# Side-chain changes in a minibinder against a Trm112 family protein

The target was a bacterial Trm112 family protein: MKPDPELLNLLCCPETHQAVRPAPPALLEQVNLQIASGTLKNRAGRVVKERLDDGLLRADGKLLYPLWQDIPVMLVNEAIPL

The starting design was a 74-residue minibinder: DSHALGMVLHNYVTAGLSEEEVAKMMHKYMKGMSKKEIKKELRKIRKDAEKIHDDPKEFRKFFKEVRDKFLKKQ

The two are predicted to dock like this:
């Protein structure tokens, strides 16, 4: 996946307005393993049950926004703290 | 592409992206709509999204429907 750089430059975290960028594949694999084991919770404290198709990583590396079926979920309470 | 459109539309609502900048970007991809028509749709999207801001499932469903509507007009 390689979206238009102009489009990526528009995207930001709703909480801090830091830039976001596509998550590295290795991070997605690690996160998806935790999801499969049932150990990963989002910011709301709910267990994440659906593996991620992709994700948007905040520039500081501390928050991952999930993307499912090409629809991002850029809601802070659904994001995955890292 | 359809991934980028969905990301921008979602972030437009959730992060308060500029209507003008988003419309300019979408106009590059929306052959059947003027920039003015795109801005009108963006304002409607933000108004409608305000009604469902507390429900992640409805938010996801809403943006899937919005993305699909724009894809049909390409």
């Amino acid at each position: 996946m390689k979206p238009d750089p102009e489009l990526l430059n528009l995207l930001c975290c709703p909480e801090t307005h830091q830039a976001v960028r596509p998550a590295p594949p290795a991070l997605l694999e690690q996160v998806n393993l935790q999801i499969a084991s049932g150990t990963l919770k989002n910011r709301a404290g709910r267990v994440v049950k659906e593996r991620l198709d992709d994700g948007l990583l905040r520039a500081d590396g501390k928050l991952l926004y999930p993307l499912w079926q090409d629809i991002p979920v850029m809601l802070v309470n659904e994001a995955i703290p890292l | 592409d359809s991934h980028a459109l969905g990301m921008v539309l979602h972030n437009y609502v959730t992060a308060g992206l500029s209507e003008e900048e988003v419309a300019k970007m979408m106009h590059k991809y929306m052959k059947g709509m003027s920039k003015k028509e795109i801005k009108k749709e963006l304002r409607k999207i933000r108004k409608d999204a305000e009604k469902i801001h507390d429900d992640p499932k409805e938010f996801r469903k809403f943006f899937k429907e919005v993305r699909d509507k724009f894809l049909k007009k390409q």

Every structure and binding effect described here was computed, not measured.

The binder's first helix lay across a hydrophobic target surface that included Leu7, Leu11, Leu56 and Leu67, and hydrogen-bonded to the target's backbone at Cys12 and along the Pro72–Met74 loop segment. Helix 2 met the target helix bearing Glu6 and Leu10, while helix 4 reached target Glu50, Trp68, Ile71 and Leu75. Each variant was made from and compared with the reference, the best design up to that point.

Variant 1. F63Y, in helix 4, was predicted to weaken binding. Binder Phe63 had only grazed target Ile71. With the hydroxyl added, the binder could not be placed reliably, so the contacts offered no explanation.

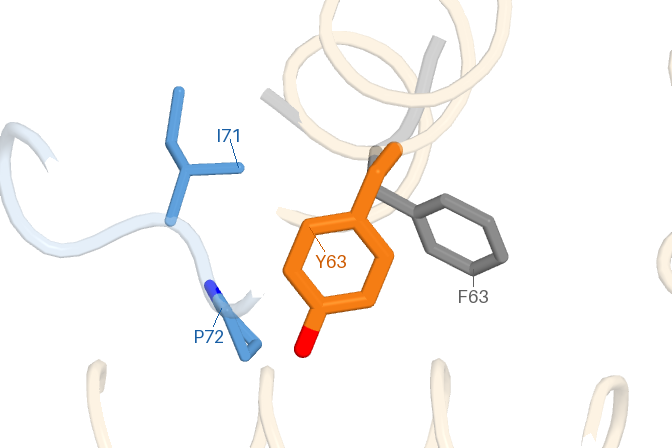
F63Y near target Ile71 and Pro72, with the old side chain gray, the new one orange and target residues blue. Throughout, dashed lines are the polar contacts of just the one model drawn; a bond that most other predictions lack is treated as absent in the text.

Variant 2. With H10R, in helix 1, the modelled interaction got weaker. Binder His10 had rested on target Pro72, Val73 and Met74, hydrogen-bonding to the Pro72 backbone. Arginine may be too long for this site, though the variant's placement was uncertain.

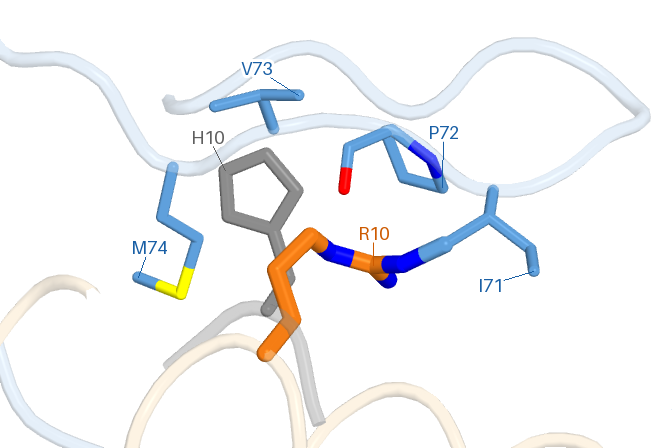
H10R beside target Pro72, Val73 and Met74.

Variant 3. Pairing N11M in helix 1 with E21L in helix 2 weakened predicted binding. Binder Asn11 had hydrogen-bonded to the target's Cys12 backbone, a role methionine fills poorly, while binder Glu21 had only brushed target Leu10. No dependable structure emerged, and neither change was tested alone.

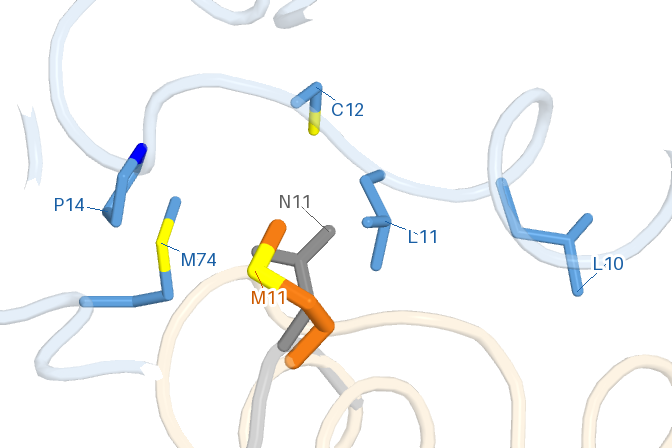
N11M near target Leu11, Cys12 and Met74.

Variant 4. H3K and H10Q, both in helix 1, made the modelled interaction much stronger. Binder His3 had hydrogen-bonded to target Asp70, whereas the positively charged lysine formed salt bridges with target Asp54 and Asp70. Binder Gln10, whose amide can both donate and accept hydrogen bonds, kept the bond to the target backbone at Pro72 and added others at Val73 and Met74. Either change could have driven the gain, and both entered the reference.

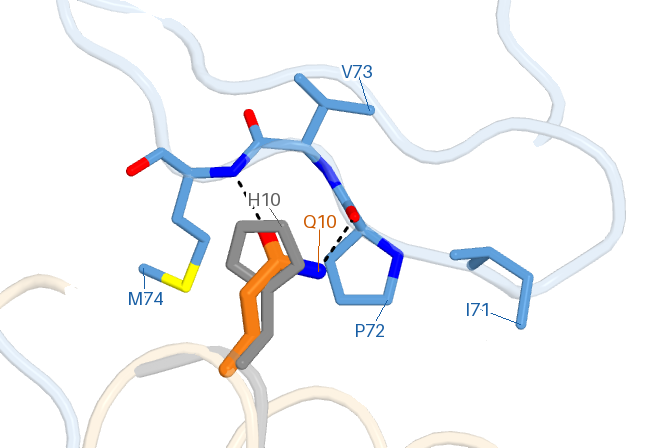
H10Q beside target Pro72, Val73 and Met74.

Variant 5. F59Y, in helix 4, weakened the modelled interaction. The ring kept its contact with target Leu75 and also reached Val73, but binder Gln10 lost its hydrogen bond to that valine's backbone. The hydroxyl may have disturbed the neighbouring polar contacts.

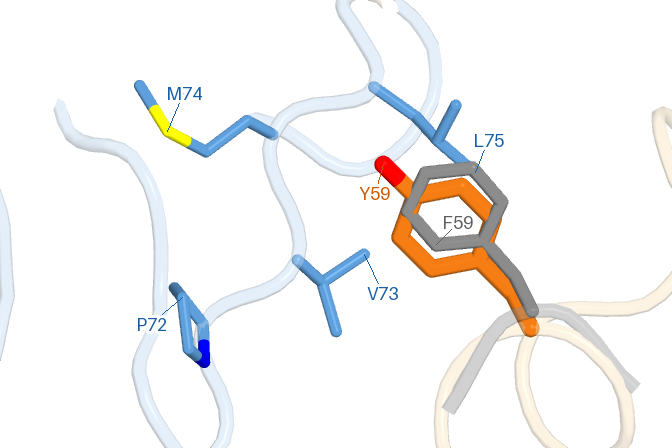
F59Y near target Val73 and Leu75.

Variant 6. Predicted binding got weaker with P56Y, in helix 4. Tyrosine retained proline's contact with target Glu78 and added Trp68, while binder Ala4 left target Pro3. Proline's rigidity near the start of the helix may have mattered more than extra surface.

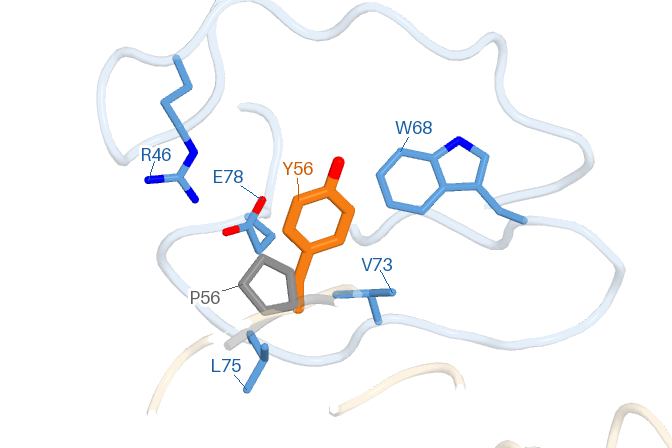
P56Y near target Trp68 and Glu78.

Variant 7. R67M, also in helix 4, was predicted to weaken binding. Arginine had lightly touched target Asp70 and Ile71, and methionine settled against Ile71. Removing a positive charge near the aspartate possibly cost more than this packing returned.

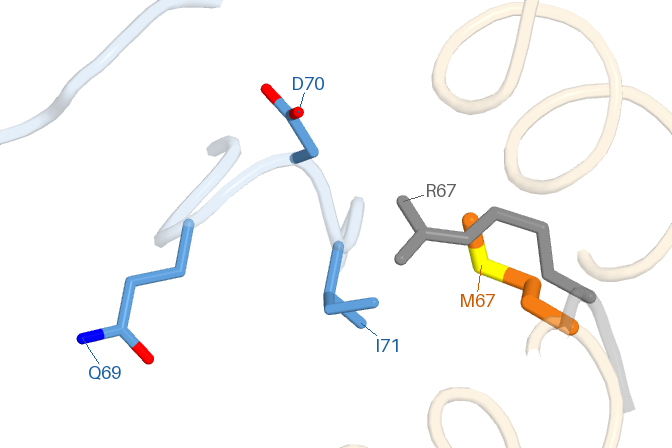
R67M near target Asp70 and Ile71.

Variant 8. With A4Q and Q10Y in helix 1, the modelled interaction became far weaker. Binder Ala4 had sat against target Pro3 and Leu7, and binder Gln10 had bonded to the target loop's backbone. Either larger side chain might have caused crowding, but there was no trustworthy structure to check.

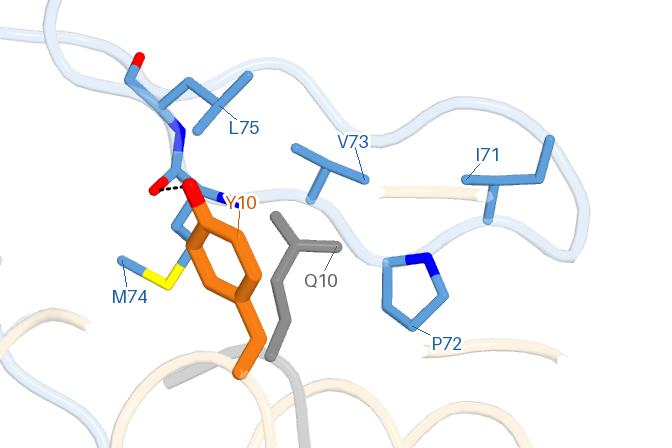
Q10Y beside the target loop from Ile71 to Leu75.

Variant 9. Q10M with F59W greatly weakened predicted binding. Binder Met10 lay along target Pro72 to Leu75 without glutamine's hydrogen bonds, while binder Trp59 touched target Leu75 as phenylalanine had. The missing bonds were a plausible cause, although the larger ring may have contributed.

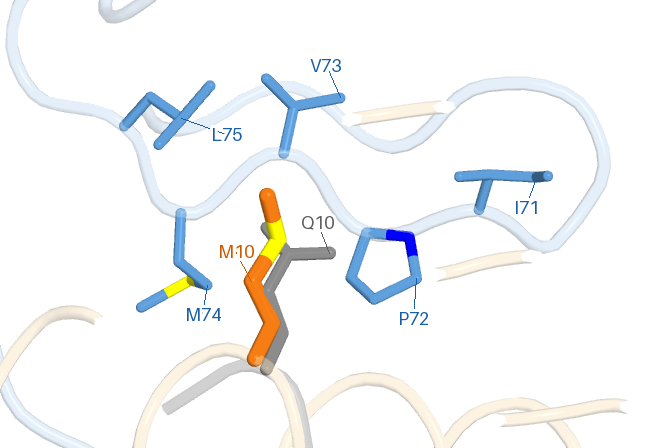
Q10M beside the target loop from Ile71 to Leu75.

Variant 10. K3S and N11Q together left the modelled interaction much weaker. Short, neutral serine gave up the salt bridges to target Asp54 and Asp70. Binder Gln11 still bonded to the target's Cys12 backbone but no longer met Met74. The lost charge pairing was a likely factor, though it was not isolated.

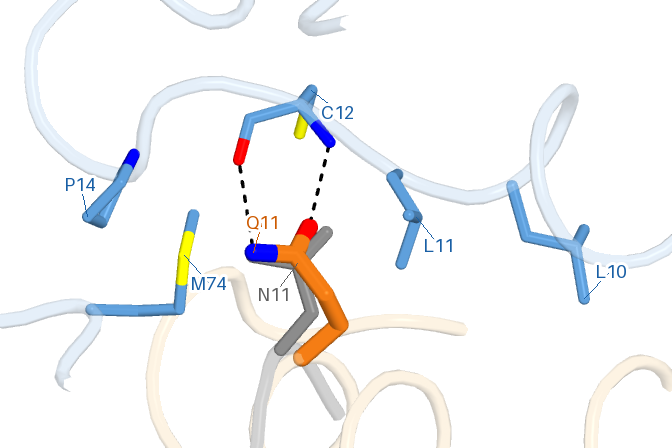
N11Q near target Leu11, Cys12 and Met74.

Variant 11. A15F, in helix 1, was predicted to weaken binding sharply. The backbone of binder Ala15 had hydrogen-bonded to target His17, which phenylalanine hardly touched. Binder Ala4, Met7 and Gln10 also lost contacts, suggesting that the added bulk shifted the helix.

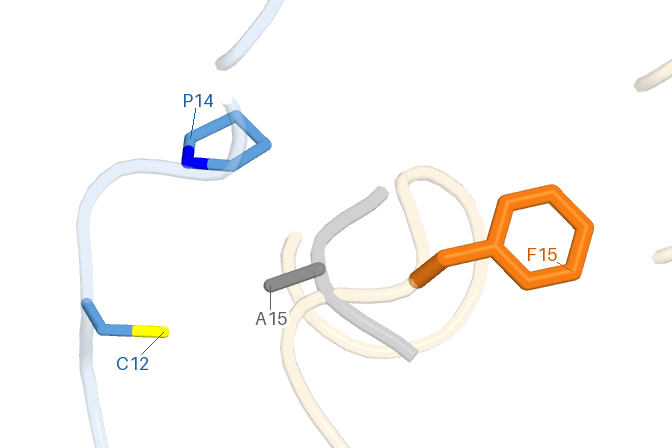
A15F near target Cys12 and Pro14.

Variant 12. The modelled interaction weakened with R67Y. Like arginine, tyrosine only skimmed target Asp70 and Ile71. Helix 1 gained some packing, although binder Gln10 packed less against target Val73. As with methionine here, the missing positive charge may have been responsible.

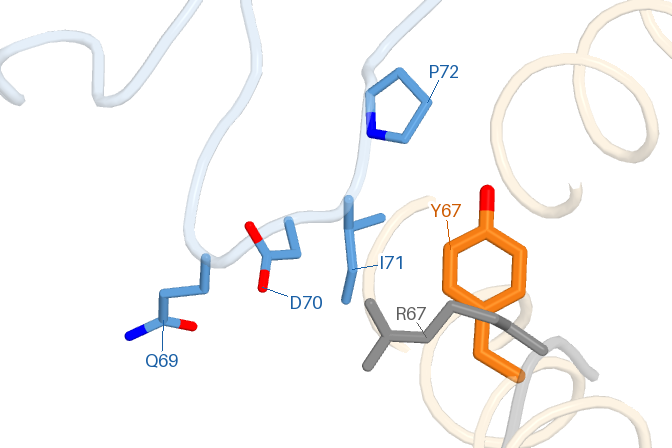
R67Y near target Asp70 and Ile71.

Variant 13. M25A, in helix 2, was predicted to strengthen binding and was carried forward. Methionine had touched target Glu6, Leu7 and Leu10, whereas alanine met only Glu6, against which binder Lys28 now also packed. The smaller side chain perhaps let the helices settle together more comfortably.

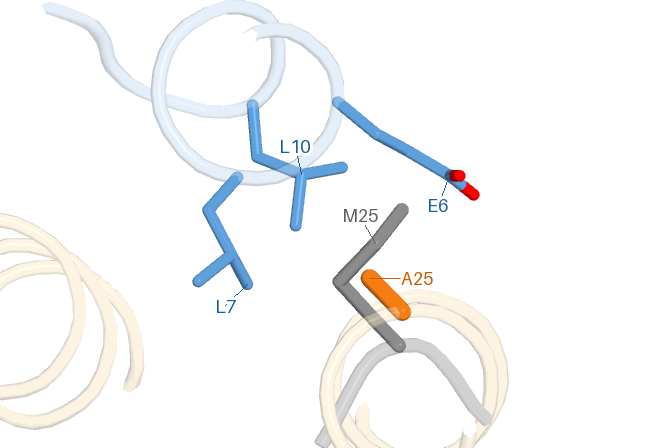
M25A facing target Glu6, Leu7 and Leu10.

Variant 14. Combining M7A and V8F in helix 1 made predicted binding far weaker. Alanine kept methionine's contacts with target Leu11 and Pro72 but could not reach the strand residues Leu56 and Leu67. Binder Phe8 gained target Leu10 as binder Leu17 lost it. An unfilled hydrophobic space, crowding by the ring, or both could account for this.

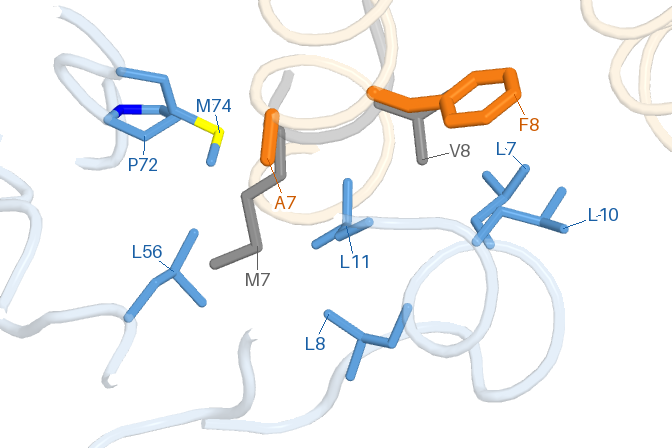
M7A and V8F among target Leu7, Leu10, Leu11, Leu56 and Pro72.

Variant 15. L17Y, in the loop after helix 1, greatly weakened the modelled interaction. Tyrosine kept leucine's contact with target Leu10, bonded to its backbone and reached Cys12. Binder Met7 lost target Leu67, but the contacts did not clearly explain so large a drop.

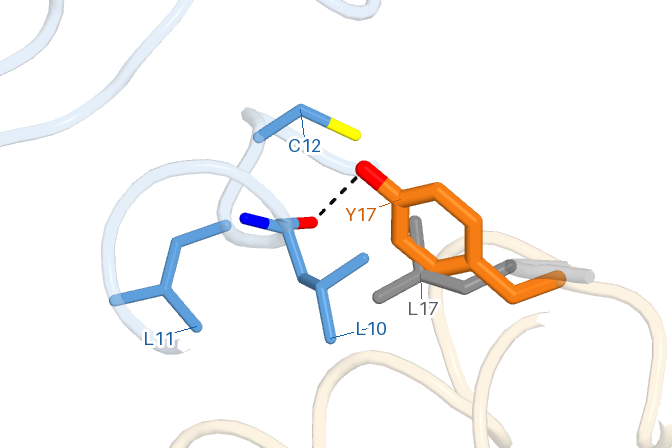
L17Y near target Leu10, Leu11 and Cys12.

Variant 16. Q10W was predicted to weaken binding severely. Tryptophan spread across target Ile71 to Leu75 but made none of glutamine's hydrogen bonds to the backbone. Made alone, this change suggested that polar pairing mattered more here than covered surface.

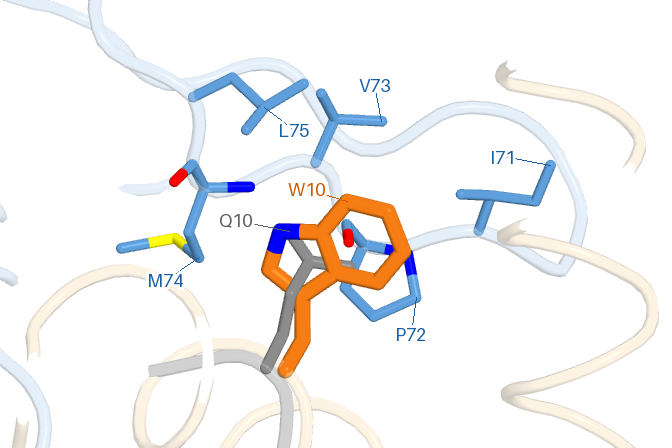
Q10W beside the target loop from Ile71 to Leu75.

Variant 17. With K64L, in helix 4, the modelled interaction got much weaker. Both side chains leaned on target Ile71, so the contacts left the result unexplained. Lysine's charge may have suited a target loop that also carries Asp70.

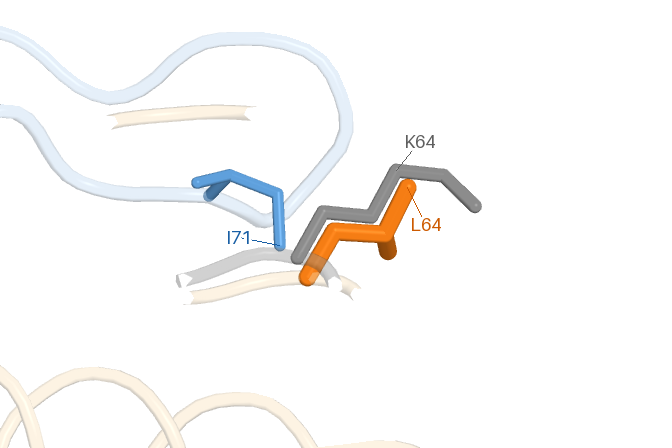
K64L next to target Ile71.

Variant 18. D1S, at the binder's N-terminus, strengthened the modelled interaction and joined the reference. Aspartate had made only glancing contact with target Lys2 and Asp4, while serine hydrogen-bonded to Asp4 through both backbone and side chain. The change probably also relieved repulsion between like charges.

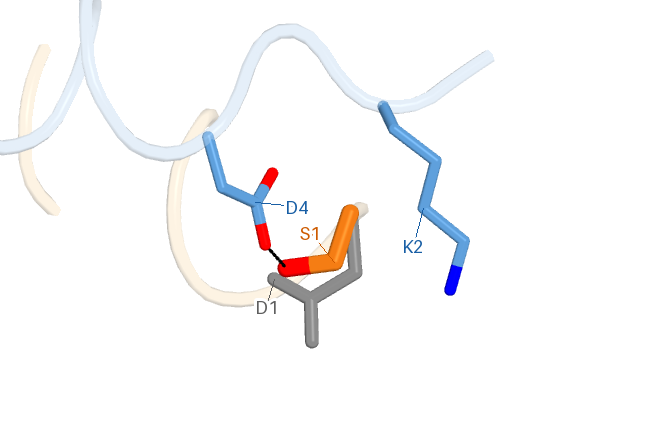
D1S near target Lys2 and Asp4.

Variant 19. A15I made predicted binding far weaker. Isoleucine pressed against target Cys12, Pro14 and His17, but the backbone hydrogen bond to His17 disappeared, and binder Gln10 lost its hold on target Val73. As with phenylalanine, bulk here appeared to unseat helix 1.

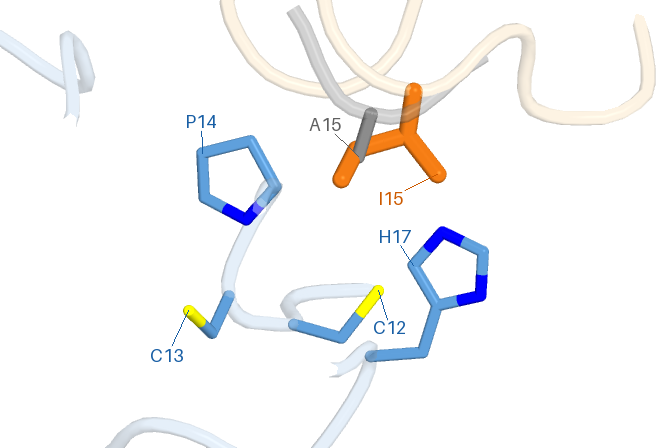
A15I near target Cys12, Pro14 and His17.

The best design overall was variant 18, which carried D1S, H3K, H10Q and M25A and was predicted to bind much more strongly than the start: SSKALGMVLQNYVTAGLSEEEVAKAMHKYMKGMSKKEIKKELRKIRKDAEKIHDDPKEFRKFFKEVRDKFLKKQ

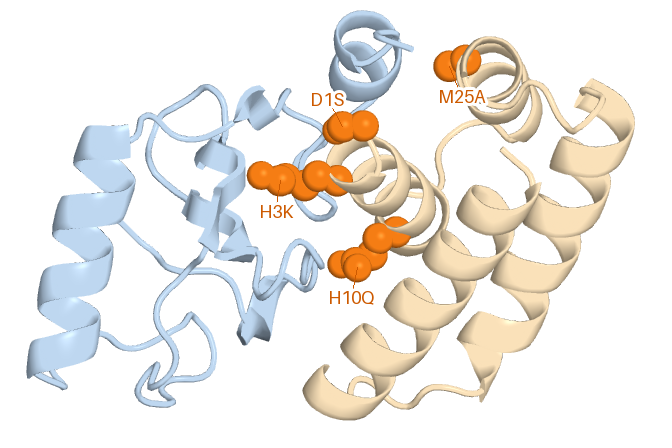
The final complex, with the target pale blue, the binder pale orange and the side chains changed by D1S, H3K, H10Q and M25A as orange spheres.

Against this target, the predictions favor an interface carried by helix 1, with hydrophobic packing flanked by well-placed polar groups. On the binder, that means lysine at position 3 for target Asp54 and Asp70, a long hydrophobic side chain at 7 for target Leu56 and Leu67, glutamine at 10 for the target's Pro72–Met74 backbone, and asparagine at 11 for its Cys12 backbone. The evidence for positions 3, 7 and 11 came only from paired changes.

Around this core, the predictions favor serine at binder position 1, alanine at 15 and 25, and positive side chains at 64 and 67, with binder Leu17, Pro56, Phe59 and Phe63 each preferred to tyrosine. They disfavor bulk at positions 10 and 15, and above all extra packing that costs hydrogen bonds to the target's backbone.